The target is a DUF6197 family protein from the Streptomyces griseus group.

Target sequence: MDPVTELLGKAIEVLERDGWHQGAYCSKGAGRFGADFYAYGPDDGGSVCALGALNRANSGNAWAVHRDPDVSLVRTQAHQRLSDEIGGGVPDWNDNPSRTYEDVILTFKKAMAAGG

Starting minibinder: MKEEVKKFIYEFFKEDIGELAEVVVFVFDLIGDEKDWKEVLRISKIKSEKEREKAMVKYMKKTFAPKVKKAYKKYPKNLEINQVYWLVKKPFLK

Modelled complex:
Amino acid sequence: MDPVTELLGKAIEVLERDGWHQGAYCSKGAGRFGADFYAYGPDDGGSVCALGALNRANSGNAWAVHRDPDVSLVRTQAHQRLSDEIGGGVPDWNDNPSRTYEDVILTFKKAMAAGG
Amino acid sequence: MKEEVKKFIYEFFKEDIGELAEVVVFVFDLIGDEKDWKEVLRISKIKSEKEREKAMVKYMKKTFAPKVKKAYKKYPKNLEINQVYWLVKKPFLK
Repeated sequence: MDPVTELLGKAIEVLERDGWHQGAYCSKGAGRFGADFYAYGPDDGGSVCALGALNRANSGNAWAVHRDPDVSLVRTQAHQRLSDEIGGGVPDWNDNPSRTYEDVILTFKKAMAAGG
Repeated sequence: MKEEVKKFIYEFFKEDIGELAEVVVFVFDLIGDEKDWKEVLRISKIKSEKEREKAMVKYMKKTFAPKVKKAYKKYPKNLEINQVYWLVKKPFLK
């Protein structure tokens, strides 16, 4: 299984475990945007948006990218696959009032299959 | 001037969002014009930490976040713009 497909799968597990969020990377904020946060290492939970799920699965923190560029590249490639499946930007797609949790999971699964 | 401004932006955001602060710097460099560079440089030189923070938050709300939104609408698949747009959407846009 390629690393990008593996990360997308782990992000689904994060969404299933922690819940899906609209409006921000995480339902718990980051510093001046709402809560404590580390540049590297686990955050203290909260539900996540699609990109927050990728971040948490990749770096352990919904608000952070991994310091190792080889690791963070996998997250960037996973983001690209989601954007390709959506045919547009992930933020407004995730935050669309009509978007459902099931839509998000299906899109991640399609992105996993695209790398196949 | 550019390196001083980039360092200020990075240090301003690092404690909040960690290494995602580098993406903020990248997008600022990508979409910022001469007025943006001059304004952030001016803000970076404010001696009072409290007033400097207040000025930067005001700049983010009135200028930077709206510019990021415009860039996002024009390039909705740009990954760096995606990341910064979502970062600024809740705290700095309506």

Every structure and every change in binding described here is computed, not measured.

## Candidate 1: Phe26→Glu + Pro76→Arg

Binder Phe26, in helix 2, has no steady contact with the target, while Pro76, in a loop, makes a backbone hydrogen bond to target Gly89. On this prediction, the pair would leave binding about the same, so the starting design stays.

Glu26 also stays clear of the target, and Arg76 keeps the backbone bond, which plausibly depends little on the side chain. Hydrogen bonds from binder Asn82 to target His79 and binder Tyr85 to target Asp92 disappear without an evident net cost.

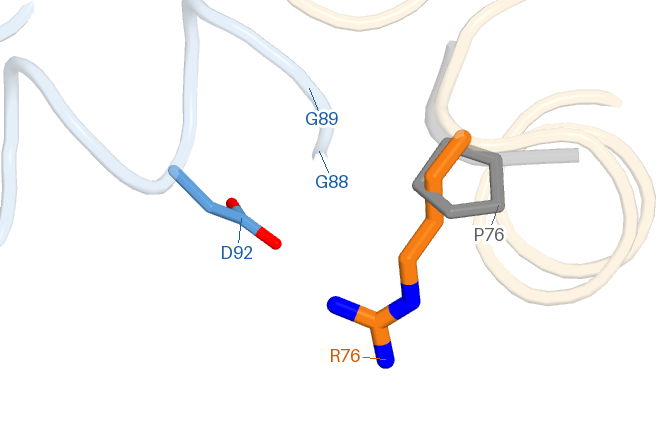
Pro76→Arg near target Gly88, Gly89 and Asp92, with the old side chain in gray, the new one in orange and target residues in blue. Dashes in these pictures mark polar contacts in a single prediction; the description keeps to bonds found in a majority of the models.

## Candidate 2: Leu87→Arg

Binder Leu87, in helix 5, rests against target Tyr25 and Trp63. The arginine version is predicted to be a much worse binder and is dropped.

The complex cannot be modelled reliably, so the new contacts are unknown. Leucine suits these aromatic neighbors, and burying a long, charged side chain in its place is probably costly.

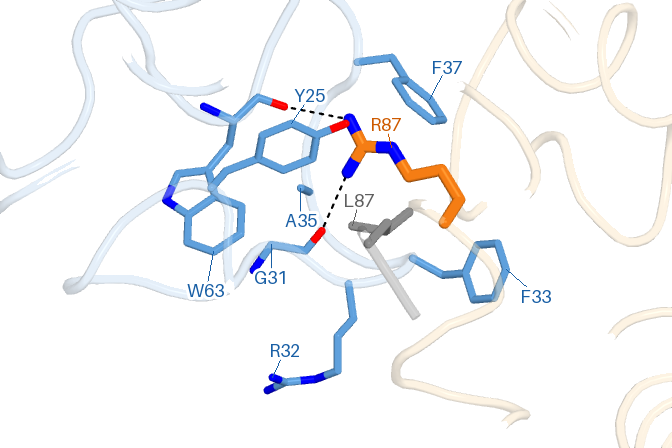
Leu87→Arg with target residues including Tyr25, Phe33, Phe37 and Trp63.

## Candidate 3: Lys14→Val + Lys73→Glu

Binder Lys14, in helix 1, makes no lasting target contact. Lys73, in helix 4, forms a salt bridge with target Asp92. With both changed, the binder's predicted hold is looser, and neither mutation is kept.

No dependable binding arrangement emerges. Glu73 could repel Asp92, but valine is also a poorer helix former than lysine, and the two effects cannot be separated.

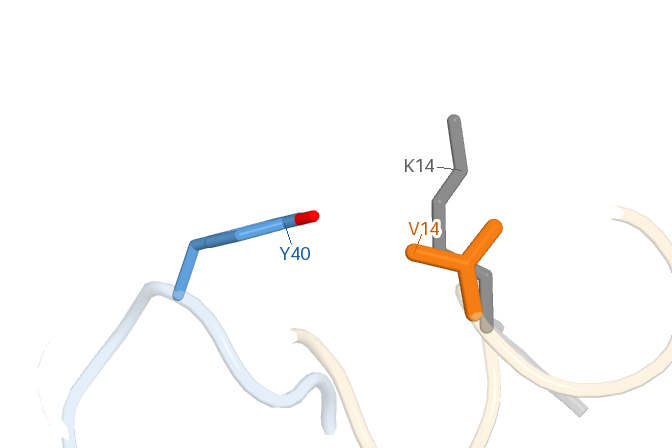
Lys14→Val with target Tyr40.

## Candidate 4: Glu19→His

Binder Glu19, in helix 2, lies against target Arg67. In the prediction, the histidine mutant looks like a large step backward, and Glu19 stays.

The binder's placement becomes uncertain. Histidine trades a negative charge for a mostly neutral ring, which may suit the surroundings of a positive arginine poorly.

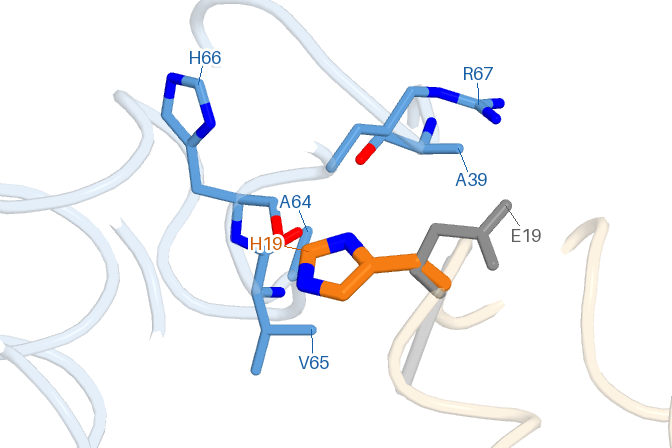
Glu19→His, overlaid on the earlier design's pose, with target Ala64, Val65, His66 and Arg67.

## Candidate 5: Lys73→Arg + Pro91→Ile

Binder Lys73 pairs with target Asp92, and binder Pro91, in the last loop, only grazes target Phe33. The computed call for the two mutations is weakened binding relative to the best design so far, so both are discarded.

There is no trustworthy model of the new contacts. Arginine keeps the positive charge, so charge reversal cannot explain this loss. Its different shape could matter, as could losing proline's restraint on the loop. Neither mutation at position 73 is tested alone.

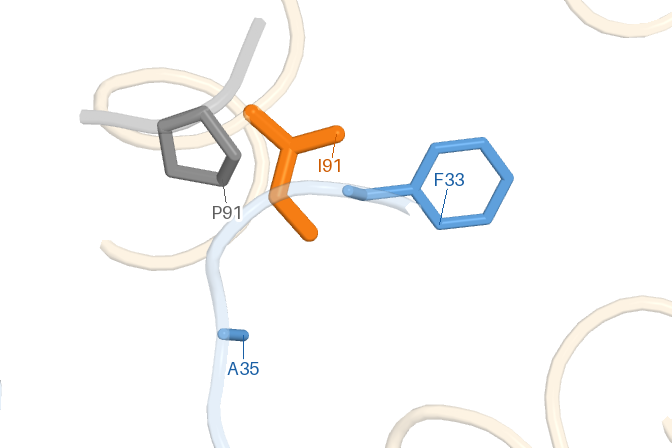
Pro91→Ile with target Phe33 and Ala35.

## Candidate 6: Leu79→Phe

Binder Leu79, in helix 5, sits against His79 and Gln80 on a target helix. On this prediction, phenylalanine would make binding weaker, and it is not carried forward.

The modelled complex is too uncertain to interpret. This stretch of the target is largely polar, and a bigger hydrophobic ring may crowd it while offering no conventional hydrogen bonds.

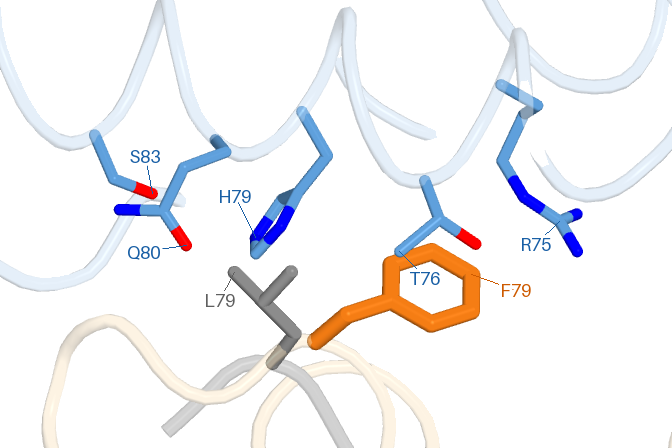
Leu79→Phe with target Arg75, Thr76, His79, Gln80 and Ser83.

## Candidate 7: Glu19→Asp

This mutation shortens the binder side chain that touches target Arg67 while keeping its charge. The prediction shows essentially no change in binding, and the starting design remains the best so far.

Asp19 loses the Arg67 contact and just brushes target Val65, while binder Trp86 gains contact with target Val90. Alongside the histidine result, this suggests that a negative charge or a slim side chain matters more here than touching Arg67 directly.

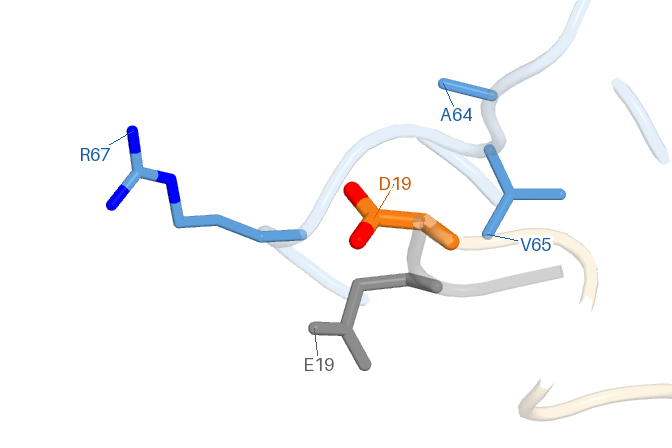
Glu19→Asp with target Ala64, Val65 and Arg67.

## Candidate 8: Asn82→His

Binder Asn82, in helix 5, hydrogen-bonds to target His79 and the backbone of target Val90, and nestles against target His79 and Pro91. With histidine, the computed hold on the target is looser, so asparagine stays.

The variant has no well-defined placement. A compact amide can donate and accept hydrogen bonds in a narrow space, and the larger ring probably cannot match that geometry.

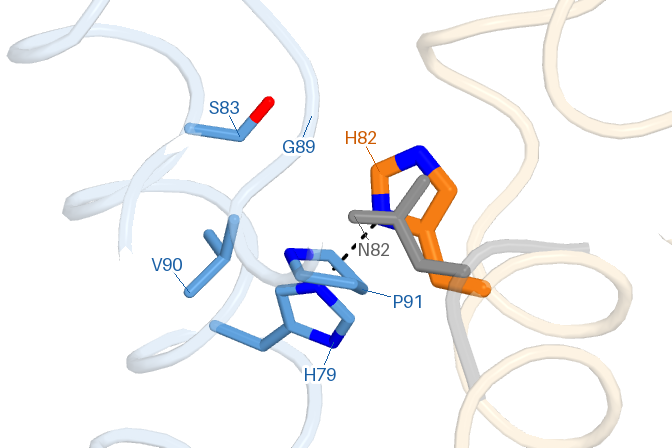
Asn82→His with target His79, Gly89, Val90 and Pro91.

## Candidate 9: Leu79→Asp

Binder Leu79 offers only a nonpolar surface to target His79 and Gln80. As modelled, the aspartate mutant looks like an improvement, and it becomes the best design so far.

Asp79 forms a salt bridge with target Arg75, and both touches and hydrogen-bonds to target Thr76 and His79. Binder Lys77 gains contact with target Ser83, while hydrogen bonds from binder Pro76 to target Gly89 and binder Gln83 to target Arg75 are lost. A small carboxylate appears to complement this polar patch better than either leucine or phenylalanine.

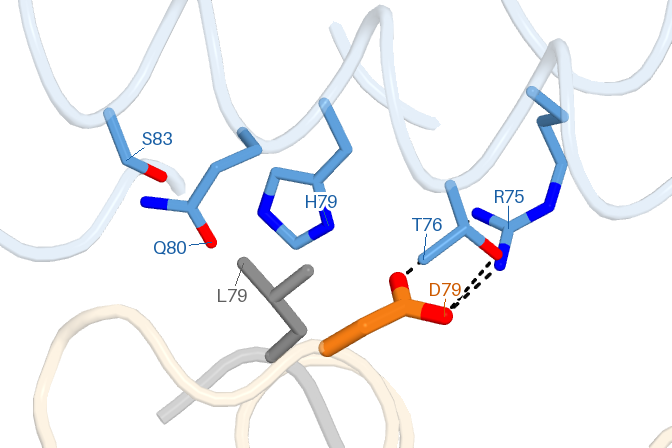
Leu79→Asp with target Arg75, Thr76, His79 and Gln80.

## Candidate 10: Phe12→Ala + Lys77→Thr

Binder Phe12, in helix 1, leans on target Arg32 and hydrogen-bonds to it through its own backbone. Binder Lys77, in a loop, touches target Ser83 and Gly87 and forms a salt bridge with target Asp84. Predicted binding is greatly weakened relative to the best design so far, and the pair is dropped.

No reliable complex is obtained. Alanine removes an aromatic surface and threonine cannot make the salt bridge, so either or both could account for the loss.

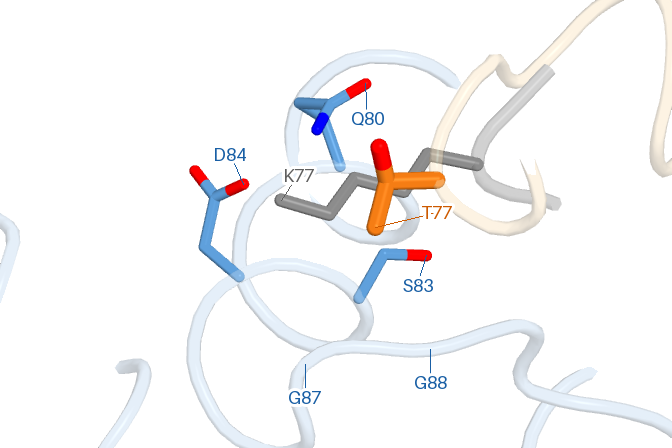
Lys77→Thr with target Gln80, Ser83, Asp84 and Gly87.

## Candidate 11: Tyr72→Trp

Binder Tyr72, in helix 4, lies against target Gly89, Pro91 and Asp92 and hydrogen-bonds to the backbone of Gly89 and Asp92. On this prediction, tryptophan would make binding far weaker, so it is not adopted.

Where the variant sits is unresolved. Tryptophan is aromatic but wider and has no hydroxyl, so it probably cannot reproduce tyrosine's fit against the target backbone.

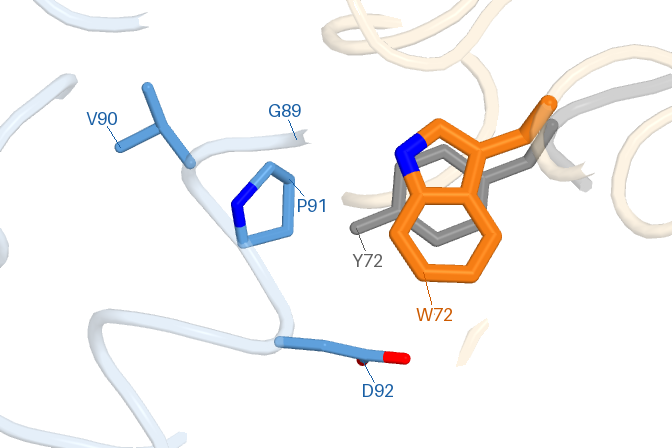
Tyr72→Trp with target Gly89, Val90, Pro91 and Asp92.

## Candidate 12: Trp86→Ser

Binder Trp86, in helix 5, touches target Tyr25, Cys49, Pro91 and Asp95 and hydrogen-bonds to Asp95. The serine version is predicted to be a better binder and, with Asp79 retained, becomes the best design so far.

Ser86 keeps only the Tyr25 contact, and binder Gln83 gains a hydrogen bond to that target residue. The contacts alone do not explain the gain. The bulky indole may have hindered the helix from settling against the target.

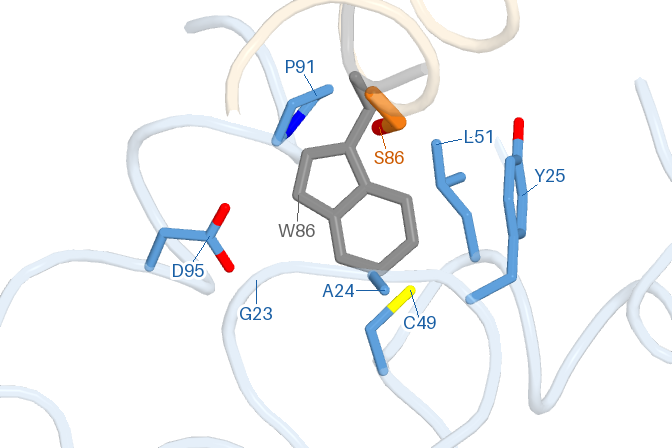
Trp86→Ser with target Tyr25, Cys49, Pro91 and Asp95.

## Candidate 13: Pro91→Arg

In the best design so far, binder Pro91 rests on target Phe37. Arginine makes the predicted hold much looser, and proline stays.

The model gives no firm position for the binder. Both this mutation and the earlier Pro91→Ile remove proline's backbone restraint, which may shape the loop. Arginine also brings a charge to an aromatic patch.

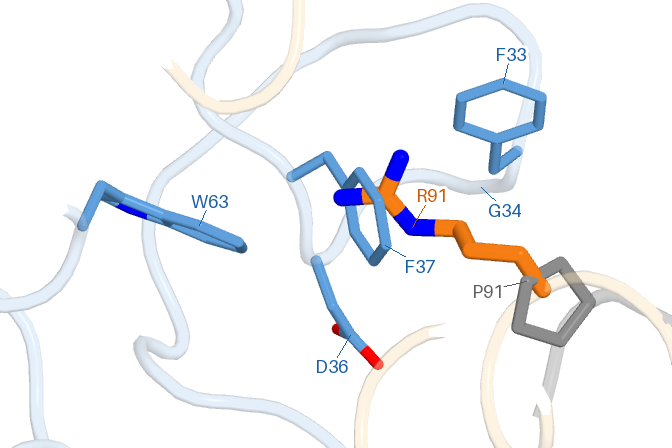
Pro91→Arg, overlaid on the earlier design's pose, with target Phe33, Asp36, Phe37 and Trp63.

## Candidate 14: Tyr72→Arg

Binder Tyr72 still touches target Gly89, Pro91 and Asp92, with its hydrogen bonds to the target backbone intact. The arginine mutant looks like a major step backward in the prediction and is set aside.

Its contacts cannot be assigned with confidence. Although arginine could in principle pair with Asp92, a flexible charged chain seems a poor substitute for a rigid ring with a precisely placed hydroxyl.

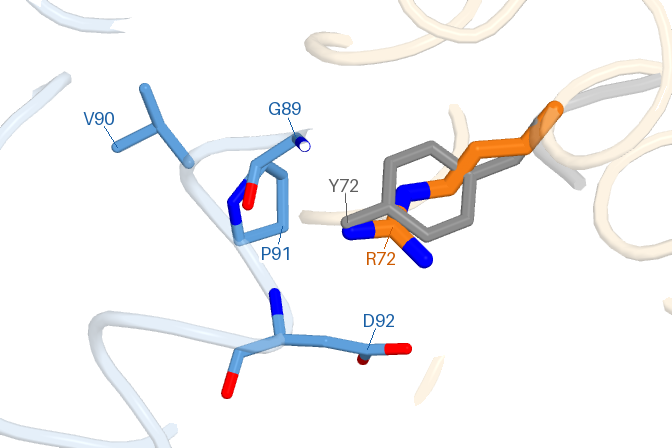
Tyr72→Arg, overlaid on the earlier design's pose, with target Gly89, Val90, Pro91 and Asp92.

## Candidate 15: Ile17→Phe + Lys90→Asn

Binder Ile17, in helix 1, touches target Phe37 and Trp63. Binder Lys90, in the last loop, lies against target Asp36 and forms a salt bridge with it. The computed call is greatly improved binding, and both mutations join Asp79 and Ser86 in the best design so far.

Phe17 now meets target Phe33, while Asn90 touches target Gly23 and hydrogen-bonds to its backbone. Binder Gln83 loses the hydrogen bond it had gained to target Tyr25. Aromatic packing and the new backbone contact are both plausible contributors, but this candidate cannot divide the credit.

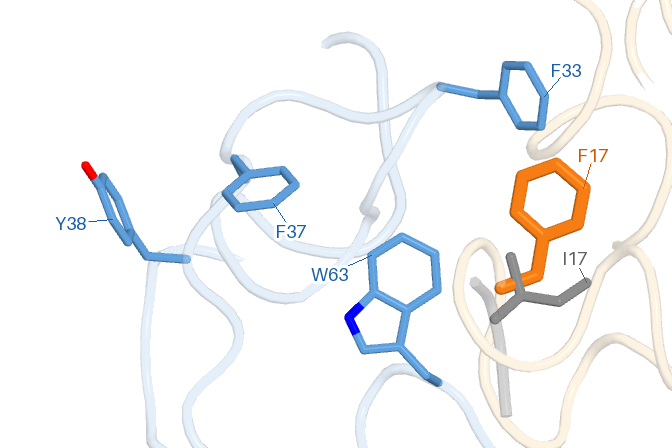
Ile17→Phe with target Phe33, Phe37, Tyr38 and Trp63.

## Candidate 16: Phe17→Arg

Binder Phe17 sits against the ring of target Phe33. On this prediction, arginine would make binding weaker, so Phe17 stays.

Arg17 contacts target Trp63 instead, and the interface rearranges. Binder Phe12 and Asp16 lose target Phe33, and binder Leu20 loses target Tyr25. Binder Met60 picks up Phe33, and binder Gln83 gains hydrogen bonds to target Tyr25 and Asn55, evidently without making up the loss. Phenylalanine probably holds this aromatic cluster together better than a charged side chain does.

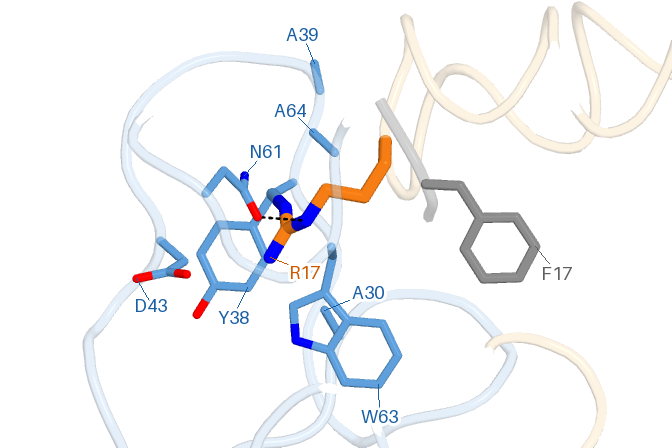
Phe17→Arg, with the old binder overlaid on the new pose, among target residues including Tyr38, Asn61, Trp63 and Ala64.

## Candidate 17: Tyr72→Phe

This mutation removes only the hydroxyl of binder Tyr72, which touches target Gly89, Pro91 and Asp92 and hydrogen-bonds to the backbone of Gly89 and Asp92. The result is predicted to be a far worse binder, and tyrosine stays.

Again the complex cannot be placed reliably. Because the ring is preserved, this is the clearest hint that the hydroxyl's hydrogen bonds matter, consistent with the tryptophan and arginine results.

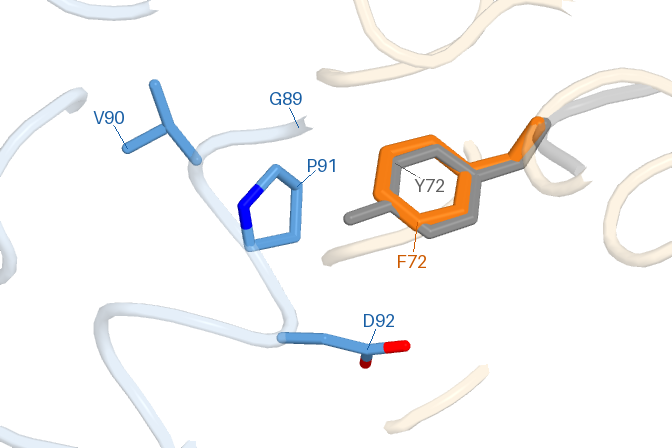
Tyr72→Phe, overlaid on the earlier design's pose, with target Gly89, Val90, Pro91 and Asp92.

## The resulting design

The overall best is candidate 15, which carries Ile17→Phe + Leu79→Asp + Trp86→Ser + Lys90→Asn. It is predicted to bind far better than the starting design, with a confidently modelled interface.

Final sequence: MKEEVKKFIYEFFKEDFGELAEVVVFVFDLIGDEKDWKEVLRISKIKSEKEREKAMVKYMKKTFAPKVKKAYKKYPKNDEINQVYSLVKNPFLK

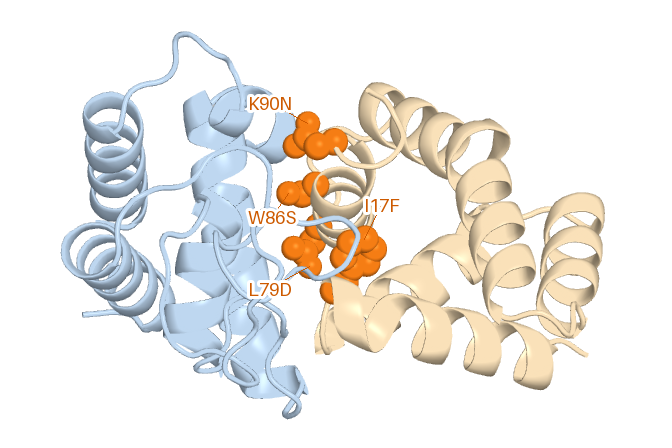
The final complex, with the target in pale blue, the binder in pale orange and the side chains that differ from the start as orange spheres.

## What this target wants

Along the target's Gly89 to Asp95 stretch, the predictions favor precise polar contacts: tyrosine at binder position 72 and asparagine at 82, both bonding to the target backbone. Binder Tyr85 and Lys89 also engage target Asp92, with Lys89 reaching Asp95, though neither is varied. On the neighboring target helix, they favor aspartate at binder position 79, facing Arg75, Thr76 and His79. Binder Lys73 and Lys77 look worth keeping, although they are only changed alongside other mutations.

Over target Tyr25, Phe33 and Trp63, the predictions favor a largely nonpolar binder surface, including Phe17, Leu87 and Pro91. Binder Phe12, Phe13, Leu20 and Phe92 complete it in the model, and binder Asp16 and Glu53 pair with target Arg32 at its edge. Serine is preferred to tryptophan at binder position 86, and either acidic residue serves at 19. Asn90, beside target Gly23, is supported only in combination with Phe17.

The predictions argue against arginine at binder positions 17, 87 and 91, histidine at 19 and 82, a hydrophobic side chain at 79, and replacing Tyr72, even with another aromatic residue.